# Reshaping a minibinder against a UspA domain protein

The surface this binder covers, on a UspA domain protein from Natrialbaceae, is mostly helical. Aromatic side chains, methionines and smaller nonpolar residues lie among aspartates and glutamates. The 86-residue minibinder meets them with its first, third and fourth helices and a loop.

Target sequence: MQRALVVIDDTDAHRRLLTEAGQFARNGAAELVVFAWTTPEAAEDGNDAIEWVEEMEGTTFEDTDATAMTRQFAREFSDDALSGVDADVDVETEVVITPDDERDDAILSAADRQGCDHVFLVGQKRSPTGKAIFGNIAQRVLLNFDGPVTVMME

Starting binder: SKLLKKKRPYFRWFRKRGVGEKVEGAELVTEEVREKIVEKLAEAETIEELKERGAEIVEELMEENGLSEQDASRYVLRQVIEEAEN

Predicted starting complex, target first:
Amino acid sequence: MQRALVVIDDTDAHRRLLTEAGQFARNGAAELVVFAWTTPEAAEDGNDAIEWVEEMEGTTFEDTDATAMTRQFAREFSDDALSGVDADVDVETEVVITPDDERDDAILSAADRQGCDHVFLVGQKRSPTGKAIFGNIAQRVLLNFDGPVTVMME
Amino acid sequence: SKLLKKKRPYFRWFRKRGVGEKVEGAELVTEEVREKIVEKLAEAETIEELKERGAEIVEELMEENGLSEQDASRYVLRQVIEEAEN
Repeated sequence: MQRALVVIDDTDAHRRLLTEAGQFARNGAAELVVFAWTTPEAAEDGNDAIEWVEEMEGTTFEDTDATAMTRQFAREFSDDALSGVDADVDVETEVVITPDDERDDAILSAADRQGCDHVFLVGQKRSPTGKAIFGNIAQRVLLNFDGPVTVMME
Repeated sequence: SKLLKKKRPYFRWFRKRGVGEKVEGAELVTEEVREKIVEKLAEAETIEELKERGAEIVEELMEENGLSEQDASRYVLRQVIEEAEN
């Protein structure tokens, strides 16, 4: 593992995933690319929220849009999750706007674009009736990524 | 689904930028009135709906609680951010 893509969301499972990836990448053993995404709907929603707050406060935010806010979230999330790793970890941030049903393709594309040789994902068991499988996103990445994939189950 | 429960990252971002922090006259709003305001805001499912509910509440705060338009606006934003992070 030299460069790993770590897919995040704002959950405890994703925090644990990133902490584990950080342990493997500690002290320059590897680089991490933290993959954060939002949907076009959520991005438009965020841009609308910015405009509303600017109007209500009578202010103007500079260099601010849904992408910038998602990147700041990713940086803060990473700082928090990696604070438990008592070592230096090299972290880059990848922010993507993608529909939910295209997120696995965006993960694969980002991994290829960033030269990642490893992908870290959270998997989720969906059914108490016994289908112990990954969600659609994890399954599609597992089938199509050319390299190791680490899956943390919730 | 309710907008303020979707854990949208922009609410946290607004808080860090001090949005709603400079409210004068917050003490003019009783806890009963505050609870009704939060309930009304929490029902919004879209930003558009949140804007509409916010505008109504600003008007009510001005007329019934004596806040300026600016302080009523900031009070609404404070409640939105606090509820989104709750």

All structures and effects on binding here are computational predictions, not measurements. Each variant is made from, and compared with, the best design so far, called the template. Substitutions always refer to the binder.

## p.Lys16Tyr

What does tyrosine do in place of this first-helix lysine? It is predicted to be helpful, and the variant becomes the template. A salt bridge to target Glu76 gives way to glancing contact with Gln72 and Glu76, which hardly explains the gain. Changes elsewhere may matter: binder Lys7 pairs with target Asp45, while binder Arg8 switches from Asp45 to Asp10.

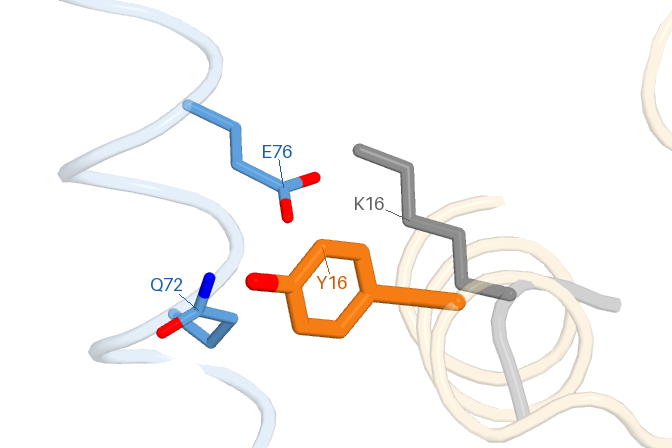
The p.Lys16Tyr site near target Gln72 and Glu76, with the old side chain gray, the new one orange and target residues blue. Dashes in these pictures mark polar contacts in a single prediction; some don't hold up in repeat predictions, and the text doesn't count them.

## p.Val19Ile + p.Ile47Leu + p.Ser73Ala

How do three conservative substitutions fare together? The variant is predicted to bind more weakly. In the loop, Ile19 trades target Glu57 for Phe61, and in the third helix Leu47 loses target Asp45. Ala73, in the fourth helix, still meets target Met56. No single change can be blamed.

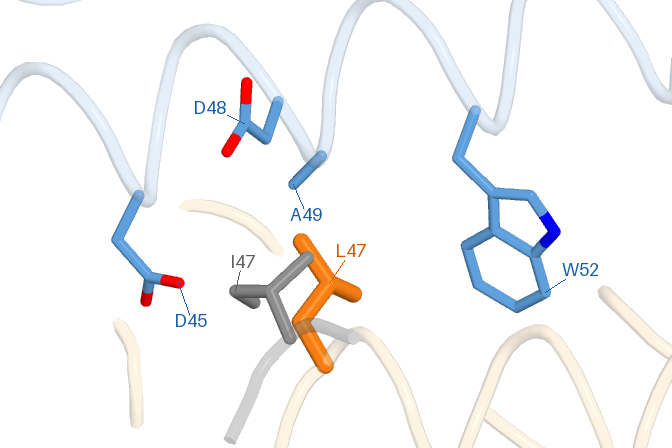
The p.Ile47Leu site with target Asp45, Asp48, Ala49 and Trp52.

## p.Lys7Gln + p.Tyr16Lys + p.Ile47Met

What if lysine returns to position 16 alongside two new residues? The combination is predicted to strengthen binding and becomes the template. Gln7 exchanges a salt bridge with target Asp45 for hydrogen bonds to the target backbone at Ala42 and Gly46. Lys16 again pairs with target Glu76, and the longer, flexible Met47 adds contact with target Trp52. Any of these could contribute.

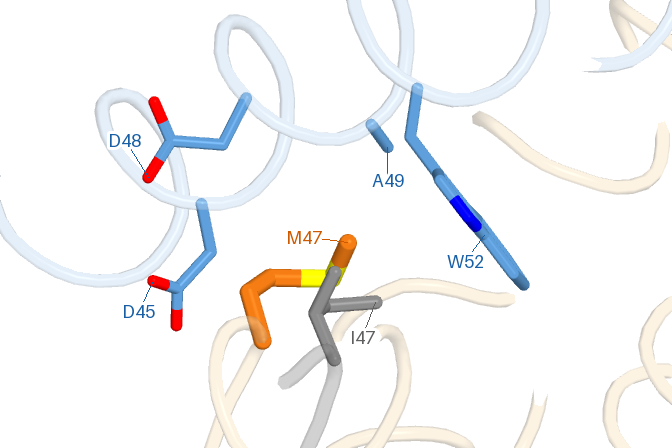
The p.Ile47Met site with target Asp45, Asp48, Ala49 and Trp52.

## p.Val58Asp

Does an acid at this third-helix position matter? It is predicted to be harmless, and the template stays. Valine and aspartate both only graze target Met56, which may explain the indifference.

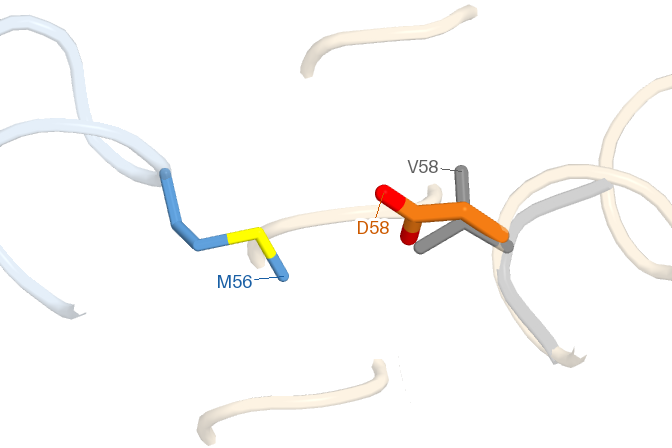
The p.Val58Asp site beside target Met56.

## p.Phe11Tyr + p.Arg12Leu + p.Ser73Glu

What comes of changing the first and fourth helices together? This set is predicted to be harmful. Tyr11 only brushes target Trp52, where phenylalanine rests against it, and Leu12 swaps a salt bridge with target Asp10 for contact with target Phe73. Binder Glu73 stays against target Met56.

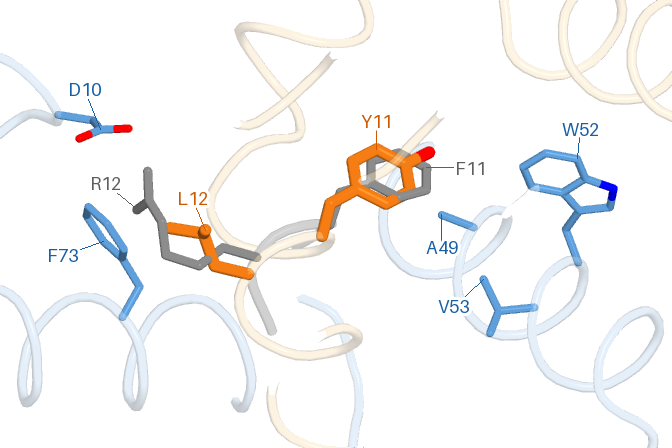
The p.Phe11Tyr + p.Arg12Leu sites with target Asp10, Ala49, Trp52 and Phe73.

## p.Lys51Arg

Does the choice of basic residue matter here in the third helix? Arginine is predicted to be tolerated, with no clear gain, and is not kept. It retains contact with target Trp52 and adds salt bridges to target Glu51 and Glu55, whose value may be offset by the cost of shedding water.

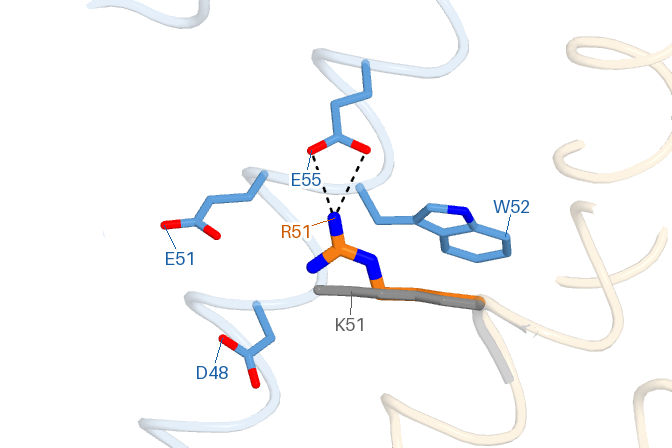
The p.Lys51Arg site with target Glu51, Trp52 and Glu55.

## p.Leu50His

Can histidine stand in for the neighboring leucine? It is predicted to be very damaging. Leu50 sits against target Trp52, whereas the more polar His50 scarcely reaches it, suggesting that the indole ring needs a nonpolar partner. Binder Gln7 and Tyr10 also lose hydrogen bonds.

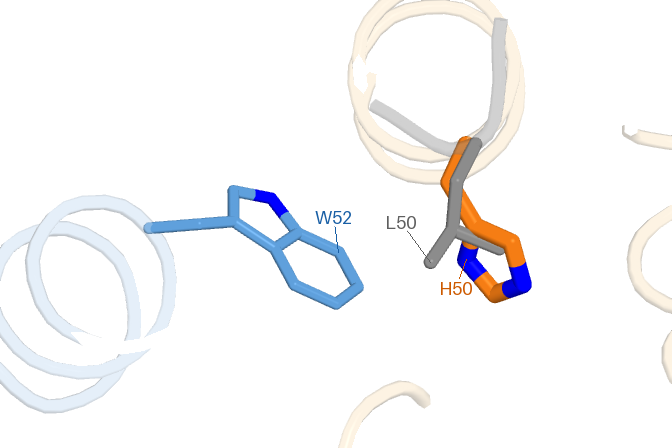
The p.Leu50His site beside target Trp52.

## p.Val19Leu

How does the loop respond to leucine? The variant is predicted to bind much more weakly. Leu19 loses target Val53, and the backbone of binder Gly20 loses its hydrogen bond to target Glu57. The longer side chain probably unsettles the loop.

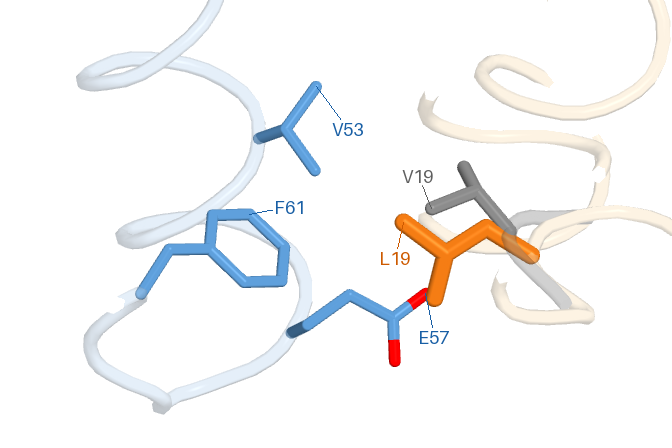
The p.Val19Leu site with target Val53, Glu57 and Phe61.

## p.Gln7Arg + p.Phe11His + p.Met47Leu

What do these first- and third-helix changes bring? They are predicted to weaken binding greatly. Arg7 replaces hydrogen bonds to the target backbone with a salt bridge to target Asp45, His11 finds no stable partner, and Leu47 loses target Asp45 and Trp52. Reduced cover of that tryptophan is one plausible cause.

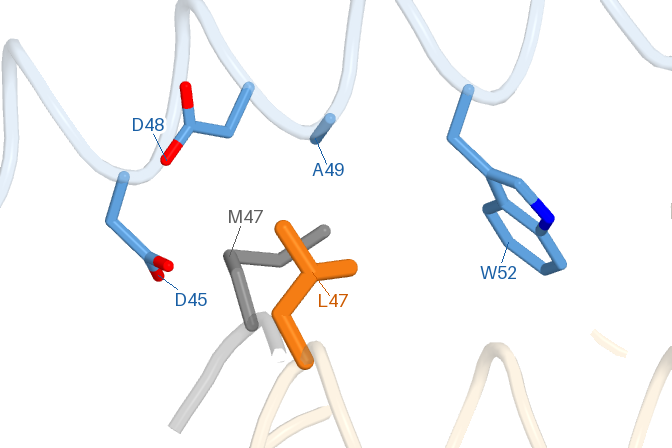
The p.Met47Leu site with target Asp45, Asp48, Ala49 and Trp52.

## p.Gln7Tyr

What about an aromatic ring at position 7? It is predicted to be harmless, leaving the template unchanged. Tyr7 lies against target Ala42 and hydrogen-bonds to Asp45, apparently compensating for glutamine's lost bonds to the target backbone.

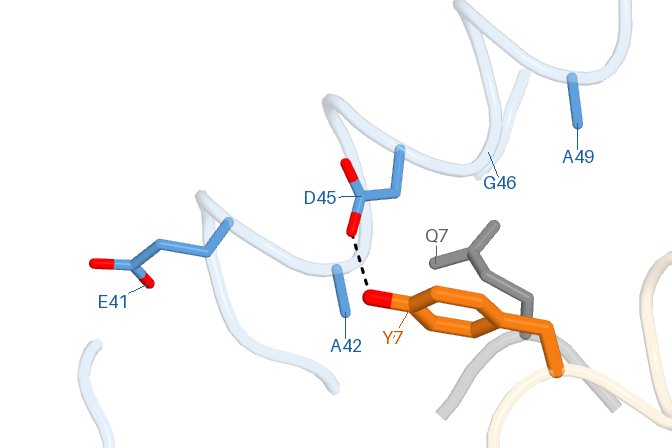
The p.Gln7Tyr site with target Ala42, Asp45 and Gly46.

## p.Val19Arg

How does a positive charge fare in the loop? It is predicted to be harmful. Arg19 keeps valine's partners, reaches target Phe61 and forms a salt bridge with target Glu57. However, binder Arg74 loses its own bridge to Glu57, and binder Leu77 loses target Met56. The arginines may be competing for one acid.

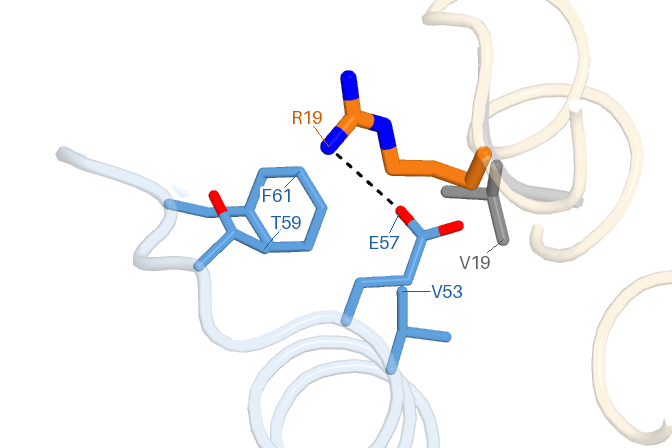
The p.Val19Arg site with target Val53, Glu57 and Phe61.

## p.Gln7His

Does histidine at position 7 make a difference? Predicted binding is about the same, so glutamine stays. Like tyrosine, histidine contacts target Ala42 and hydrogen-bonds to Asp45 in place of the backbone, suggesting that this site accepts several polar arrangements.

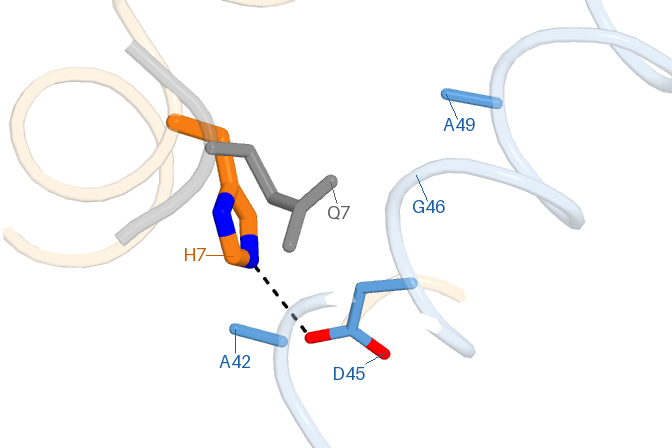
The p.Gln7His site with target Ala42, Asp45 and Gly46.

## p.Phe14Val + p.Leu50Phe + p.Leu77Ile

What if three hydrophobic residues change shape? The variant is predicted to bind far more weakly. In the first helix, the smaller Val14 loses target Ala49, Ile50 and Met69, and in the fourth, Ile77 loses target Val53. Binder Phe50 still meets target Trp52. Nonpolar character alone seems insufficient without a matching shape.

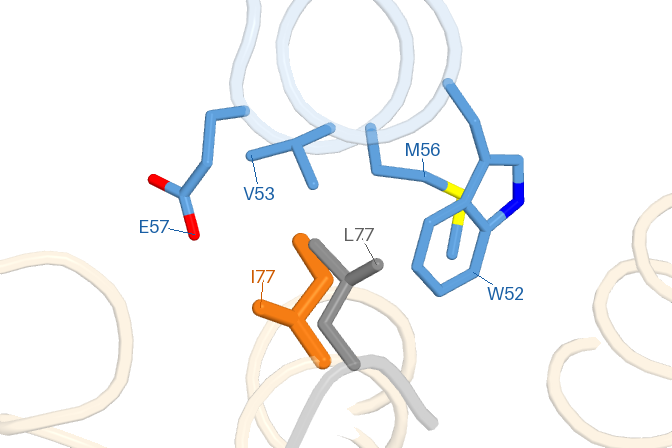
The p.Leu77Ile site with target Trp52, Val53, Met56 and Glu57.

## p.Arg8Pro + p.Phe11Glu + p.Lys51Gln

How does a less positively charged binder do? This one is predicted to bind much more weakly. Pro8 gives up a salt bridge with target Asp10 and meets target Thr70 and Phe73 instead. Glu11 loses target Trp52, while Gln51 keeps it. Both the lost aromatic contact and the charge shift near an acidic surface could hurt.

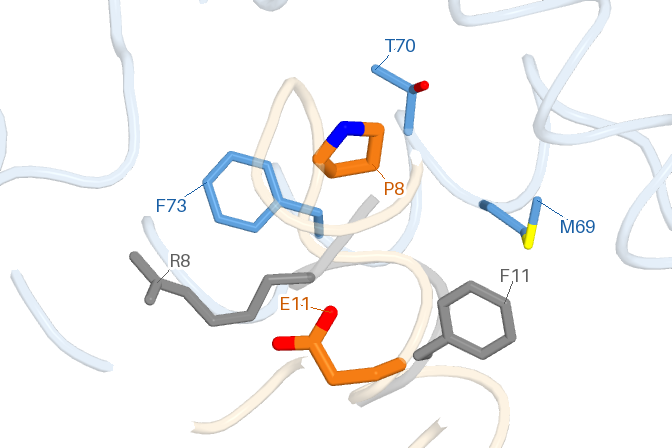
The p.Arg8Pro + p.Phe11Glu sites with target Met69, Thr70 and Phe73, the old binder overlaid on the new pose.

## p.Pro9Ile

What happens when isoleucine replaces the first helix's proline? It is predicted to be advantageous and joins the template. Ile9 keeps target Phe73 and adds Thr70, while binder Tyr10 moves its hydrogen bond from target Thr70 to Thr38. The larger nonpolar side chain may seat the helix better.

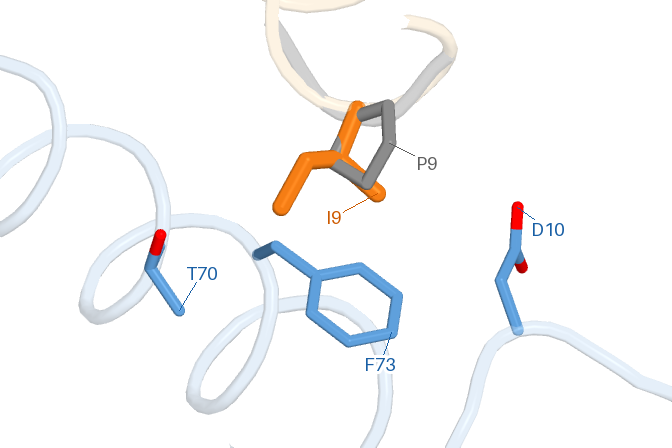
The p.Pro9Ile site with target Asp10, Thr70 and Phe73.

## p.Tyr10His + p.Phe14Ile + p.Lys51Trp

What follows from redistributing the aromatic rings? The set is predicted to be very harmful. The binder shifts on the target, His10 loses target Thr38 and Ala66, and Ile14 loses target Ala49, Phe61 and Met69. Binder Trp51 adds target Glu55, apparently too little to compensate.

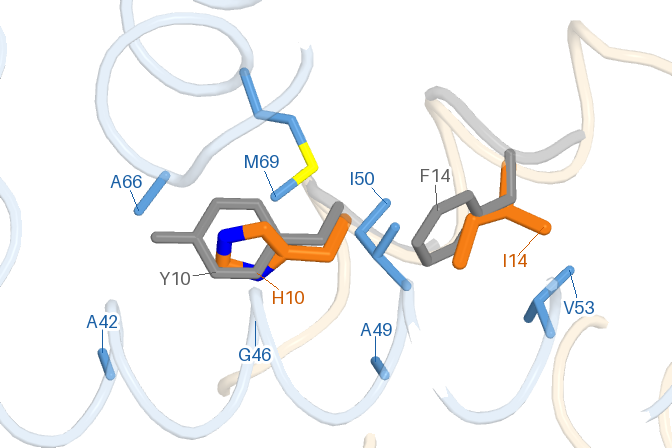
The p.Tyr10His + p.Phe14Ile sites with target Gly46, Ile50, Val53 and Met69.

## p.Lys51Met

Does position 51 need its charge? Methionine is predicted to be tolerated, with no clear benefit, and the template stands. It leans on target Trp52 as lysine does, so lysine's hydrocarbon stem may be the part that matters.

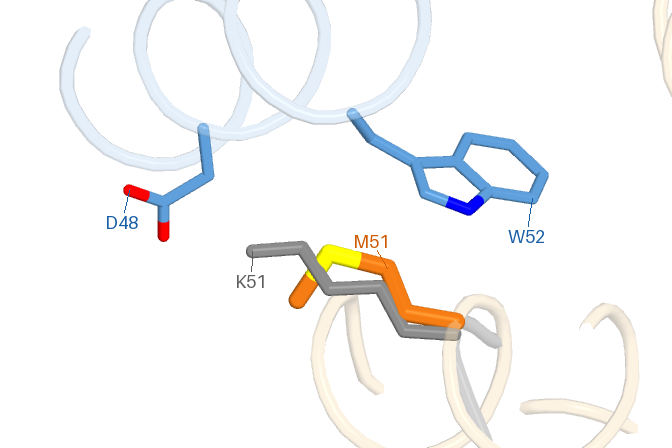
The p.Lys51Met site with target Asp48 and Trp52.

## p.Tyr10Arg + p.Phe14Gln + p.Ser73Ala

Can flexible polar residues replace two rings, with alanine at position 73? The combination is predicted to weaken binding sharply. Arg10 loses target Thr38 and Ala66, and Gln14 retains only target Val53, while Ala73 keeps target Met56. A largely nonpolar patch probably ends up poorly filled.

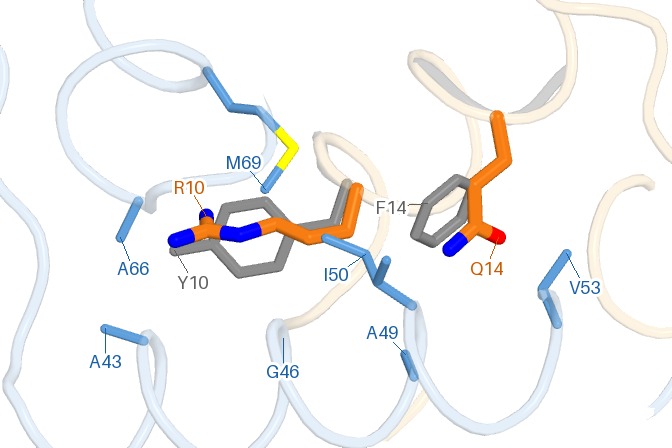
The p.Tyr10Arg + p.Phe14Gln sites with target Gly46, Val53, Ala66 and Met69.

## p.Leu50Pro

How does proline do at position 50? It is predicted to be severely damaging. Like leucine, it contacts target Trp52, so the contacts offer little explanation. Lacking a backbone amide hydrogen, proline may distort the third helix.

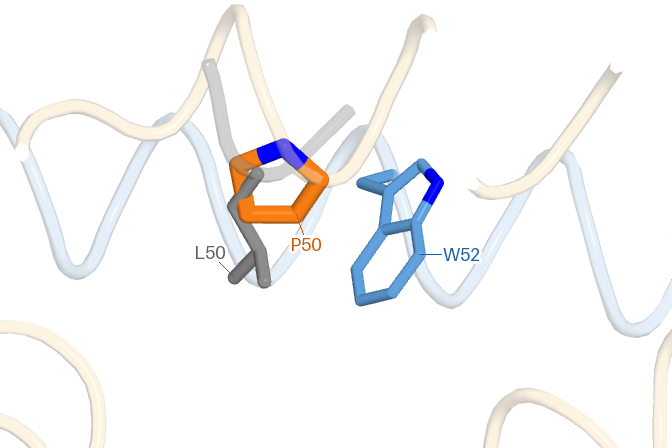
The p.Leu50Pro site beside target Trp52.

## The resulting design: p.Lys7Gln + p.Pro9Ile + p.Ile47Met

The best design carries these three substitutions, with position 16 back at its original lysine. It is predicted to bind far more tightly than the starting binder, and its interface is modelled with confidence.

Final sequence: SKLLKKQRIYFRWFRKRGVGEKVEGAELVTEEVREKIVEKLAEAETMEELKERGAEIVEELMEENGLSEQDASRYVLRQVIEEAEN

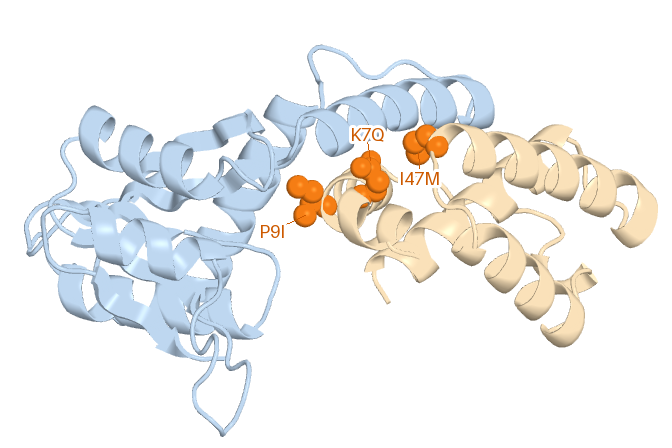
The final complex, with the target pale blue, the binder pale orange and side chains that differ from the start as orange spheres.

## What this target wants

The predictions favor a closely fitted nonpolar center. On the binder's first helix, that means isoleucine at position 9 against target Thr70 and Phe73, and aromatic residues at 10, 11 and 14, although those rings are replaced only in combinations. Binder Trp13, never varied, also covers target Phe61 and Met69. Around target Trp52, the favored arrangement has binder Leu50 alongside Phe11 and Leu77, with Met47 nearby. In the loop, compact Val19 does best against target Val53.

Around this center, the favored design pairs binder Arg8 and Arg12 with target Asp10, Lys16 with target Glu76, and Arg74 with target Glu57. There is freedom at binder position 7, which accepts glutamine, tyrosine or histidine, and at 51, which accepts lysine, arginine or methionine.

The predictions argue against histidine or proline at binder position 50, larger residues at 19, and smaller or more polar replacements for the first helix's rings. Extra salt bridges alone do not reliably improve predicted binding, even on this acidic surface.